A phenylalanine on a target helix, with several binder side chains gathered around its ring, is the landmark of this site. The target is an antibiotic biosynthesis monooxygenase from an Actinomycetota bacterium, possibly just one domain of it, and the binder is a nanobody.

Target sequence: MIVSSVYRVNSDDVEEFYSLSKKWLSGLANLPGWISGNVARSVDEVDTWLINQNWVDAGSCRRGLSSSELRPTAFTLAKWMTSDVSTFETLITANTSGVVEFKSDRAFDADTFSLGNNNLDED

Starting nanobody: QVQLQESGGGLVQAGGSLRLSCVASGRITDNAIDVWFRQAPGKERKFVAAILGEMIKYAESVKGRFTISRDNAKNTVHLQMNSLKPEDTAVYYCHSLDLEPVESYWGKGTQVTVSS

Structure prediction before any mutation:
């Protein structure tokens, strides 16, 4: 499960945003099912930041992000949010050690998309 | 599918009051962060107020004049705006970030115009 969110942070707020986003990710990293995360600044767009998160599955993601201990931090970060919050089911991960594929956790109709992409014979 | 619809905008004289409402046409949990933003013509969108359960935050420019509240039974967020000033003139957008599941929704906006 991948969570991606984009923030607009003016230069006066950068130190506060950096500190809060670090605190948030550090807290999330202690929760079951966390894999990794990033706070990043855009090289192409002024005042634009990304927070990216990787979780083992949707259930761990929902439980982790609903944690009462972390809600005040998430609430404060909301003042910089844009329209770019997105959640994704992770199907393939790769690194220098190799490629790992994941089974879809979505309903049968959602799994049809994955099967359709792998079933090029339908064309 | 959740859709947000703002209402309660309009034209009002300075010193007057308006009450904005944001109604969700689907289920949003009480774990959602609800935020009002505003955007004046030619300006960047700016934070106004946020609510999550008992946690409330205001932009400094509206503290003491605006009040955010949530009616969970009606799935509605309100922004009571008192002592309105011409600088409050903007399109007001509601935003809801549901934390279970994590999904983000935006309304289409409602115009507020404060005449001097």
């Amino acid at each position: 499960m991948i969570v991606s969110s984009v923030y607009r942070v003016n230069s006066d707020d950068v130190e506060e945003f950096y500190s809060l986003s670090k605190k948030w990710l550090s807290g999330l990293a202690n929760l079951p099912g966390w894999i990794s995360g990033n706070v990043a600044r855009s090289v192409d767009e002024v005042d634009t930041w990304l927070i990216n998160q990787n979780w083992v599955d949707a259930g761990s993601c929902r439980r982790g992000l609903s944690s009462s201990e972390l809600r005040p931090t998430a609430f404060t970060l909301a003042k910089w949010m844009t329209s770019d919050v997105s959640t994704f089911e992770t199907l393939i991960t790769a690194n220098t050690s190799g490629v790992v594929e994941f089974k879809s956790d979505r309903a049968f109709d959602a799994d049809t998309f994955s099967l359709g992409n792998n079933n090029l014979d339908e064309d | 599918q959740v859709q947000l619809q703002e209402s309660g905008g309009g034209l009002v004289q300075a010193g007057g009051s308006l009450r904005l409402s944001c109604v969700a046409s689907g289920r949003i949990t009480d774990n959602a962060i609800d935020v009002w933003f505003r955007q004046a013509p030619g300006k960047e969108r700016k934070f106004v107020a946020a609510i999550l359960g008992e946690m409330i935050k205001y932009a400094e420019s509206v503290k003491g004049r605006f009040t955010i509240s949530r009616d969970n039974a009606k799935n509605t967020v309100h922004l009571q705006m008192n002592s309105l000033k011409p600088e409050d003139t903007a399109v007001y957008y509601c935003h809801s970030l549901d934390l279970e599941p994590v999904e983000s929704y935006w309304g289409k906006g409602t115009q507020v115009t404060v005449s001097s």

All structures here are predicted, and the effect of each mutation is judged by computation, not experiment. Residues are numbered sequentially along each chain, not by an antibody scheme.

That landmark is the target's Phe75, initially touched by the nanobody's Ile33 in CDR1 and Ala50, Leu52, Met55 and Lys57 in CDR2. CDR3 extends across the target's Arg62, Leu65, Met81 and Val85. Each design modifies the current lead, meaning the best design so far, and is compared with it. Mutations are always in the nanobody.

The first design, Lys57Glu in CDR2, ranks higher than the start. Lysine lies against the target's Phe75 but brings its positive charge close to Lys79. Glutamate keeps the ring contact and forms a salt bridge with Lys79, so relief of repulsion is a plausible explanation. Elsewhere, the nanobody's Ser104 and Trp106 gain hydrogen bonds to the target's Asp84, and Ser104 also bonds to the Val85 backbone. This design becomes the current lead.

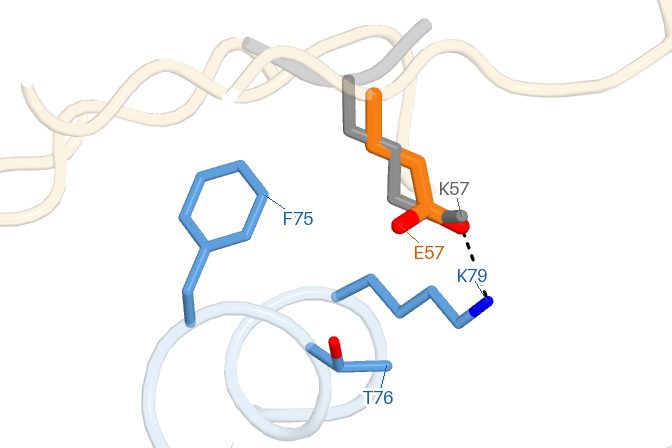
Lys57Glu beside the target's Phe75, Thr76 and Lys79, with the old side chain gray, the new one orange and target residues blue. Only one of the repeated predictions is pictured each time, with dashes for its possible hydrogen bonds; only those that persist from model to model count as bonds in the text.

Combining Glu57Lys with Ser104Arg in CDR3 makes binding far less likely, by the model. No reliable complex emerges, so there are no new contacts to inspect. The pair removes both the salt-bridging glutamate and the serine bonded to the target's Asp84 and Val85. Since the starting nanobody docks with Lys57, suspicion falls on arginine, which may be too bulky here despite its attraction to aspartate.

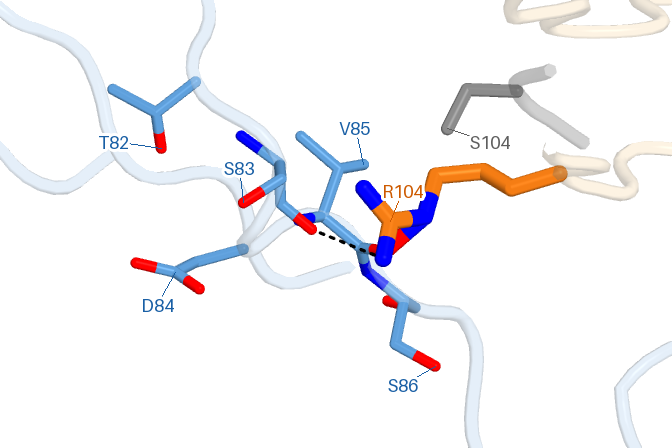
Ser104Arg with the target's residues Thr82 through Ser86.

Ser104Thr is predicted to be deleterious. Threonine still bonds to the target's Val85 backbone and rests against Asp84 and Val85, but the hydrogen bond to Asp84 disappears. Its extra methyl group may hold the hydroxyl at a less useful angle.

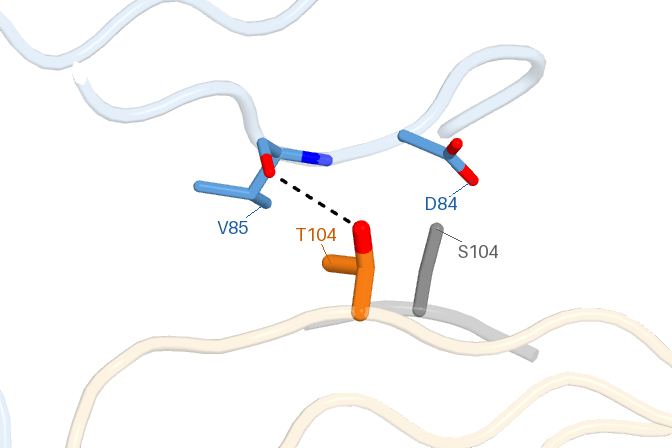
Ser104Thr next to the target's Asp84 and Val85.

With Leu97Lys in CDR3, the modelled interaction gets weaker. Leucine touches the target's Met81 and Val85, whereas lysine keeps only Met81, and the nanobody's Ser104 loses its hydrogen bonds. A charged group is probably a poor match for this nonpolar patch.

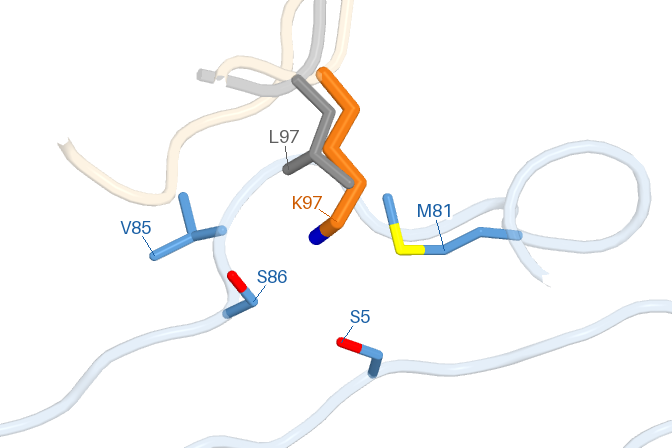
Leu97Lys near the target's Met81, Val85 and Ser86.

Val102Ser, further along CDR3, is predicted to be neutral. Valine sits against the target's Leu65 and Thr87, which the smaller serine only grazes. That packing seems dispensable in this setting, and the current lead stands.

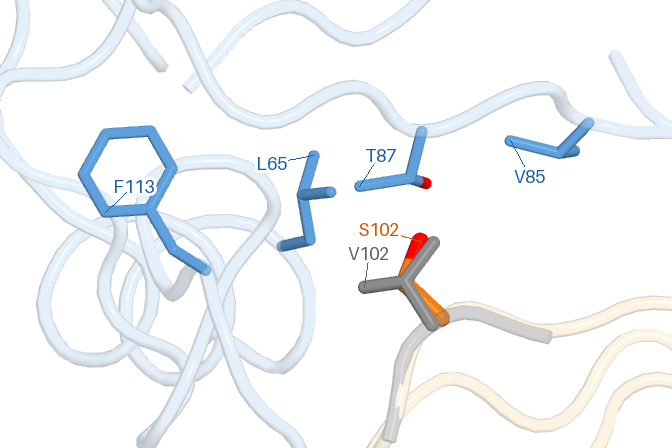
Val102Ser among the target's Leu65, Val85, Thr87 and Phe113.

A design pairing Leu52Ile in CDR2 with His95Tyr in CDR3 ranks far lower. In the current lead, Leu52 meets the target's Phe75 and His95 meets Met81, but the mutant cannot be placed with confidence. Isoleucine branches closer to the backbone and tyrosine is larger than histidine, so either could disturb the fit. This design cannot tell them apart.

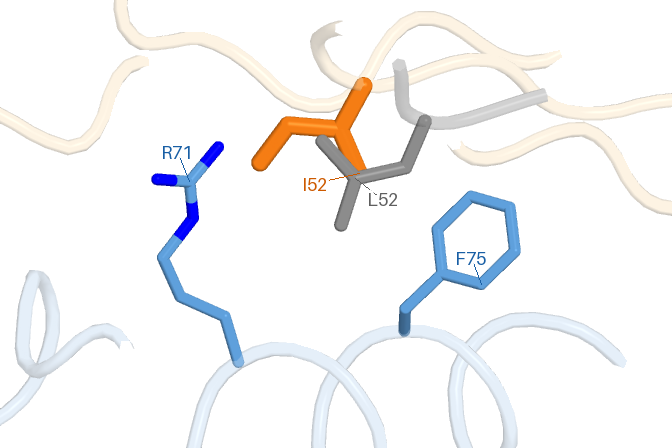
Leu52Ile with the target's Arg71 and Phe75.

Together, Ile33Arg, Ala50Met and Met55Asp are expected to hurt badly. All the original side chains touch the target's Phe75, with Ile33 also reaching Ala74 and Ala78, and Met55 reaching Arg71 and Pro72. No dependable binding mode remains. Adding charges and bulk around an aromatic ring may spoil its packing, though no single mutation can be blamed.

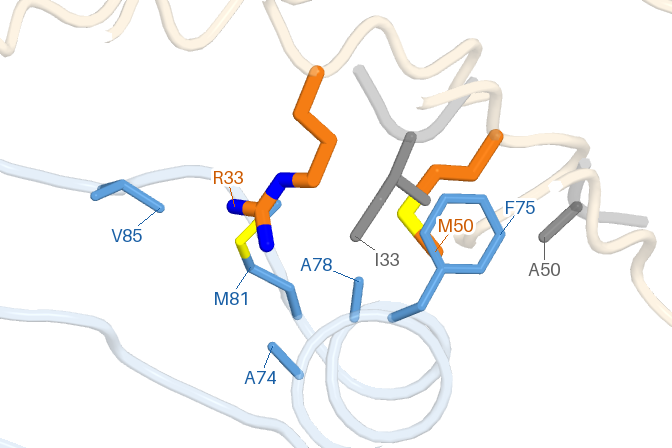
Ile33Arg and Ala50Met near the target's Ala74, Phe75, Ala78 and Met81.

Leu52Gln leaves the ranking about where it was. Glutamine lies against the target's Phe75 just as leucine does, which suggests that this spot accepts a polar side chain. The current lead keeps leucine.

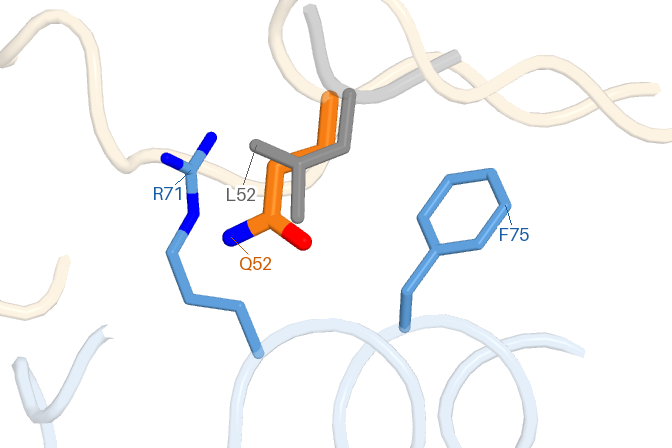
Leu52Gln alongside the target's Arg71 and Phe75.

The nanobody is less likely to bind with Ile33Phe, by the model. The new ring still touches the target's Ala74 and Phe75 but misses Ala78, and the distant bond from Ser104 to the target's Asp84 is lost. Small packing gains elsewhere do not compensate. Shape appears to matter here as well as hydrophobicity.

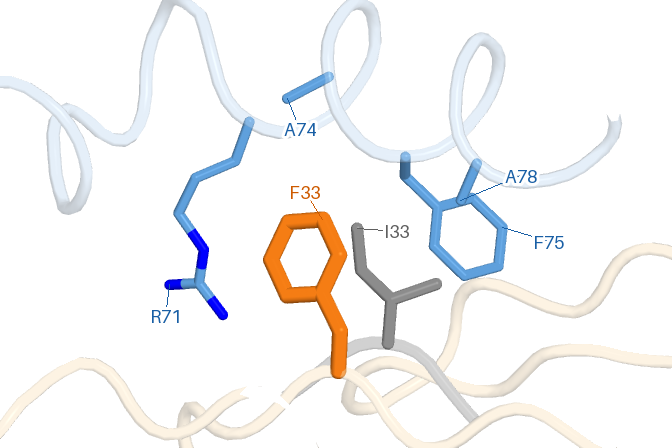
Ile33Phe facing the target's Arg71, Ala74, Phe75 and Ala78.

Glu57Asp, Leu97Tyr and Val102Met in combination strengthen the modelled interaction. The shorter aspartate preserves both the contact with the target's Phe75 and the salt bridge to Lys79. Tyrosine covers Met81 and Val85 as leucine did, while methionine keeps Leu65 and trades Thr87 for Cys61 and Arg62. Credit cannot be divided among the mutations, and all three enter the current lead.

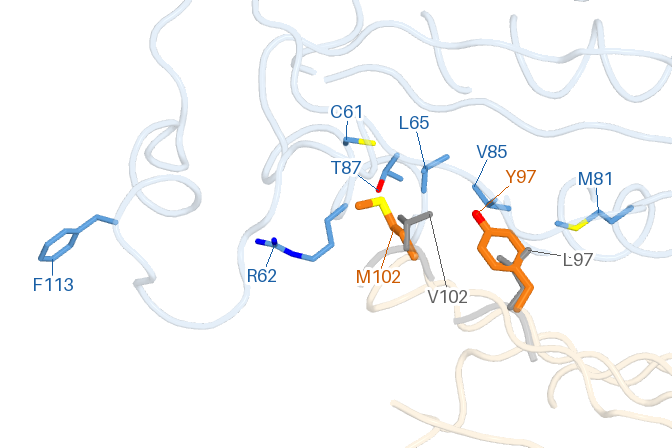
Val102Met and Leu97Tyr with the target's Cys61, Arg62, Leu65, Met81, Val85 and Thr87.

Pro101Glu in CDR3 is predicted to be beneficial and is carried forward. The contacts do not explain why: neither residue touches the target consistently, and the salt bridge from the nanobody's Asp57 to the target's Lys79 actually disappears. A more flexible loop, or longer-range attraction to the target's Arg62, is possible but unproven.

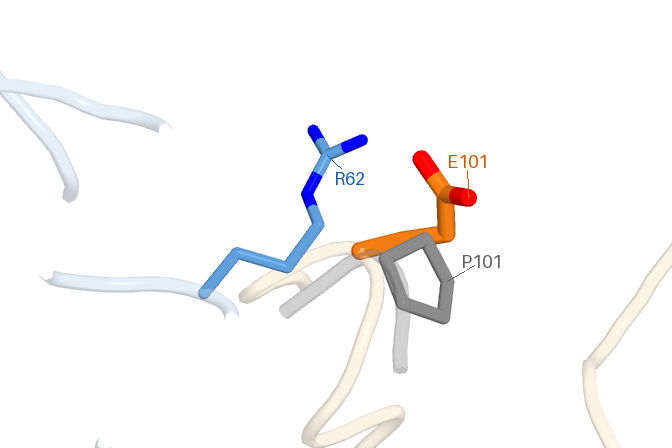
Pro101Glu and the target's Arg62.

Ile56Pro in CDR2 ranks far below the current lead. Both residues merely brush the target's Phe75, so direct contact offers no explanation. Proline lacks a backbone NH and restricts backbone angles, and it may unsettle the segment that presents Met55 and Asp57 to the ring.

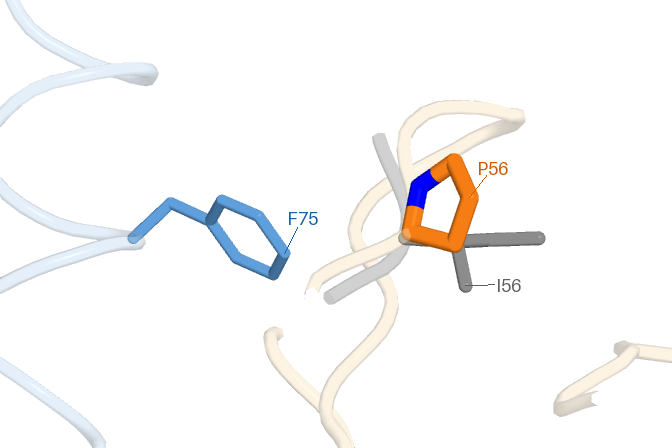
Ile56Pro near the target's Phe75.

Ile51Val, also in CDR2, makes no clear difference to predicted binding. Either side chain has only glancing contact with the target's Phe75, so losing a carbon probably costs little. A backbone hydrogen bond appears between the nanobody's Leu99 and the target's Ser66, but the mutation is not retained.

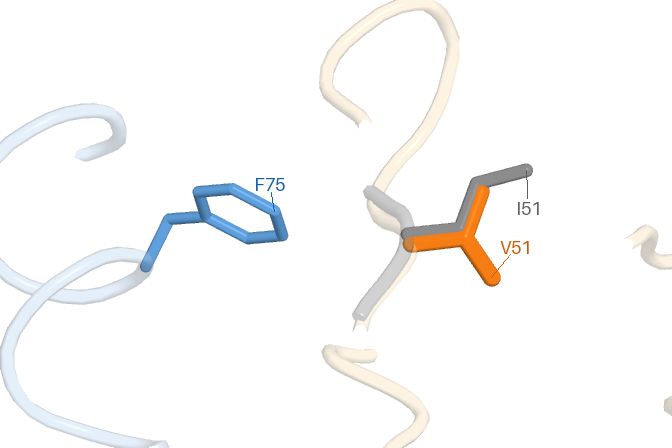
Ile51Val with the target's Phe75.

Introducing Ile56Phe and Ser104Glu together weakens the modelled interaction. Position 56 remains on the fringe of the target's Phe75. Glutamate keeps serine's contact with Val85 and adds Ser83, but the framework residues Phe37 and Trp106 lose touch with the target's Lys79 and Thr82, respectively. A larger, acidic residue near the target's Asp84 could be responsible, although the phenylalanine cannot be ruled out.

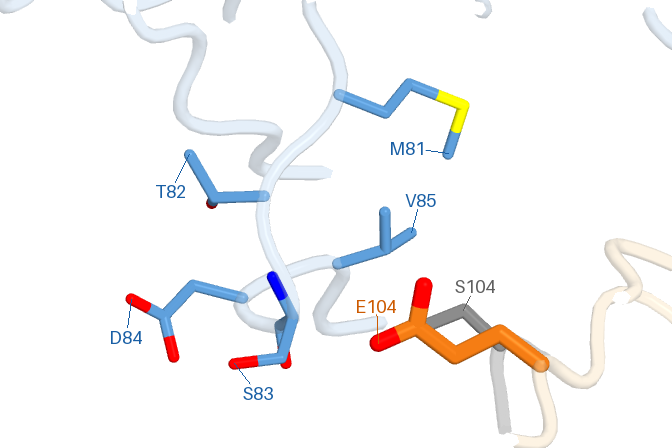
Ser104Glu along the target's residues Met81 through Val85.

Tyr97Leu with Met102Val, which restores both starting residues, ranks higher and becomes the current lead. Leucine holds on to the target's Val85 but gives up Met81. Valine keeps methionine's partners, Cys61, Arg62 and Leu65, and adds Val3 and Thr87. The snugger seating may contribute, though the two reversions are not separated. Mutations that arrive in a successful group are evidently worth retesting once their surroundings change.

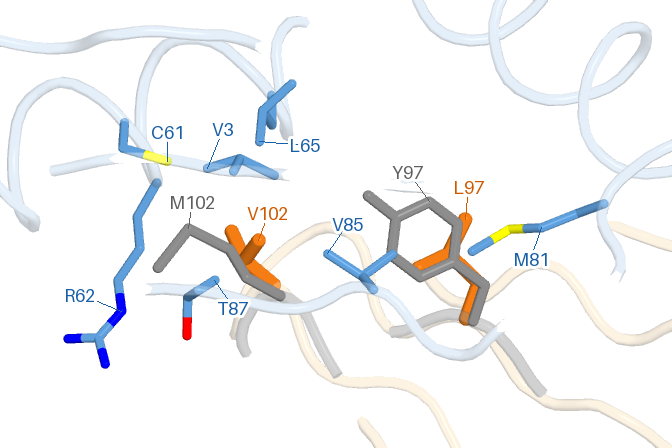
Met102Val and Tyr97Leu among the target's Val3, Cys61, Arg62, Leu65, Met81, Val85 and Thr87.

Ile56Val is expected neither to help nor to hurt, and is left out. Like isoleucine, valine scarcely reaches the target's Phe75. Its tolerance fits the idea that proline's problem here lies in the backbone.

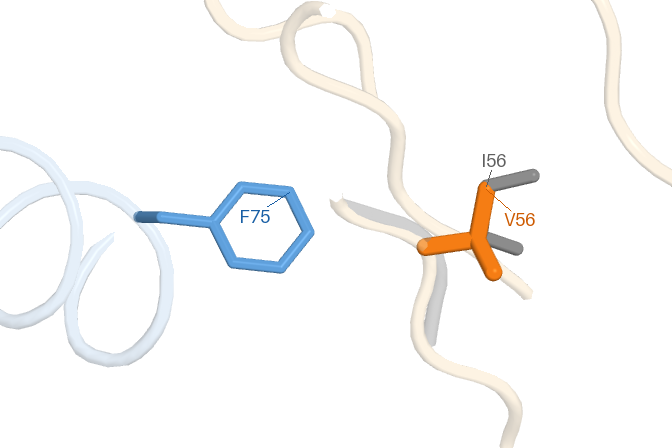
Ile56Val beside the target's Phe75.

With Leu52Gly, the ranking again stays roughly level, so the current lead is unchanged. Most of leucine's contact with the target's Arg71 and Phe75 goes, and the neighbors adjust. The nanobody's Asn31 now bonds to Arg71 through backbone, and its Val35 takes over the contact with Ala78 from Ile33. As with glutamine, the result suggests that a side chain can touch the central ring without being essential.

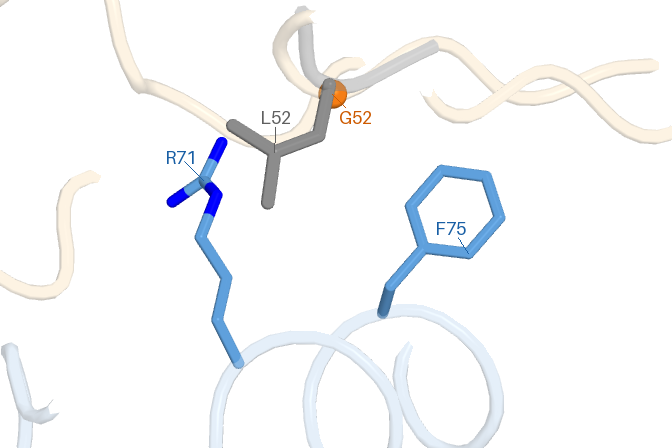
Leu52Gly near the target's Arg71 and Phe75.

Val35Phe in CDR1 plus Glu100Pro in CDR3 is predicted to be deleterious. Both replace residues with only marginal contact: the phenylalanine now presses on the target's Ala78, and the proline on Leu65 and Ser66. The nanobody's Glu101 even gains a salt bridge to the target's Arg62. However, Ile33 loses the target's Ala74 and Ala78, and Phe37 loses Lys79. The new contacts may come at the expense of better ones, with neither mutation singled out.

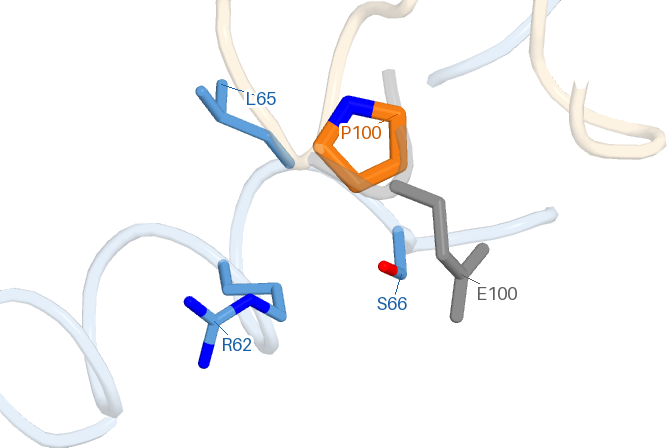
Glu100Pro next to the target's Arg62, Leu65 and Ser66.

The best design overall is the lead produced by Tyr97Leu and Met102Val. It differs from the start only by Lys57Asp and Pro101Glu, yet ranks far higher, and its interface is predicted with confidence.

Final nanobody: QVQLQESGGGLVQAGGSLRLSCVASGRITDNAIDVWFRQAPGKERKFVAAILGEMIDYAESVKGRFTISRDNAKNTVHLQMNSLKPEDTAVYYCHSLDLEEVESYWGKGTQVTVSS

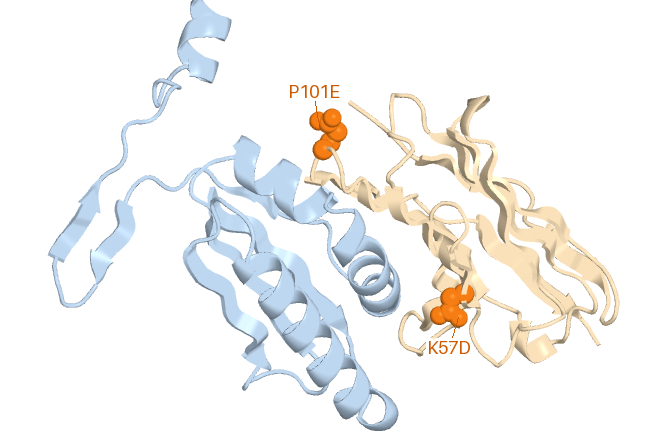
The whole final complex, with the target pale blue, the nanobody pale orange and side chains that differ from the start as orange spheres.

For this target, the predictions favor a mostly nonpolar surround for Phe75, supplied by the nanobody's Ile33, Ala50 and Met55, with isoleucine preferred to an aromatic ring at 33. Position 57 is better acidic than basic near the target's Lys79, even though the final design shows no salt bridge there. The framework's Phe37 and Phe47 lie against that lysine, while Asn31 bonds to the target's Arg71.

In CDR3, the favored arrangement has His95 on the target's Met81, an uncharged, hydrophobic residue at 97 over Val85, and glutamate instead of proline at 101. Valine at 102 fits beside the target's Leu65 and Thr87, although serine is tolerated in an earlier lead. Position 104 does best as a small serine, bonding to the target's Val85 backbone and, along with Trp106, to Asp84.

Position 52 is permissive, and 51 and 56 accept valine. The predictions argue against proline at 56, lysine at 97, larger residues at 104, and piling charge and bulk around the target's Phe75.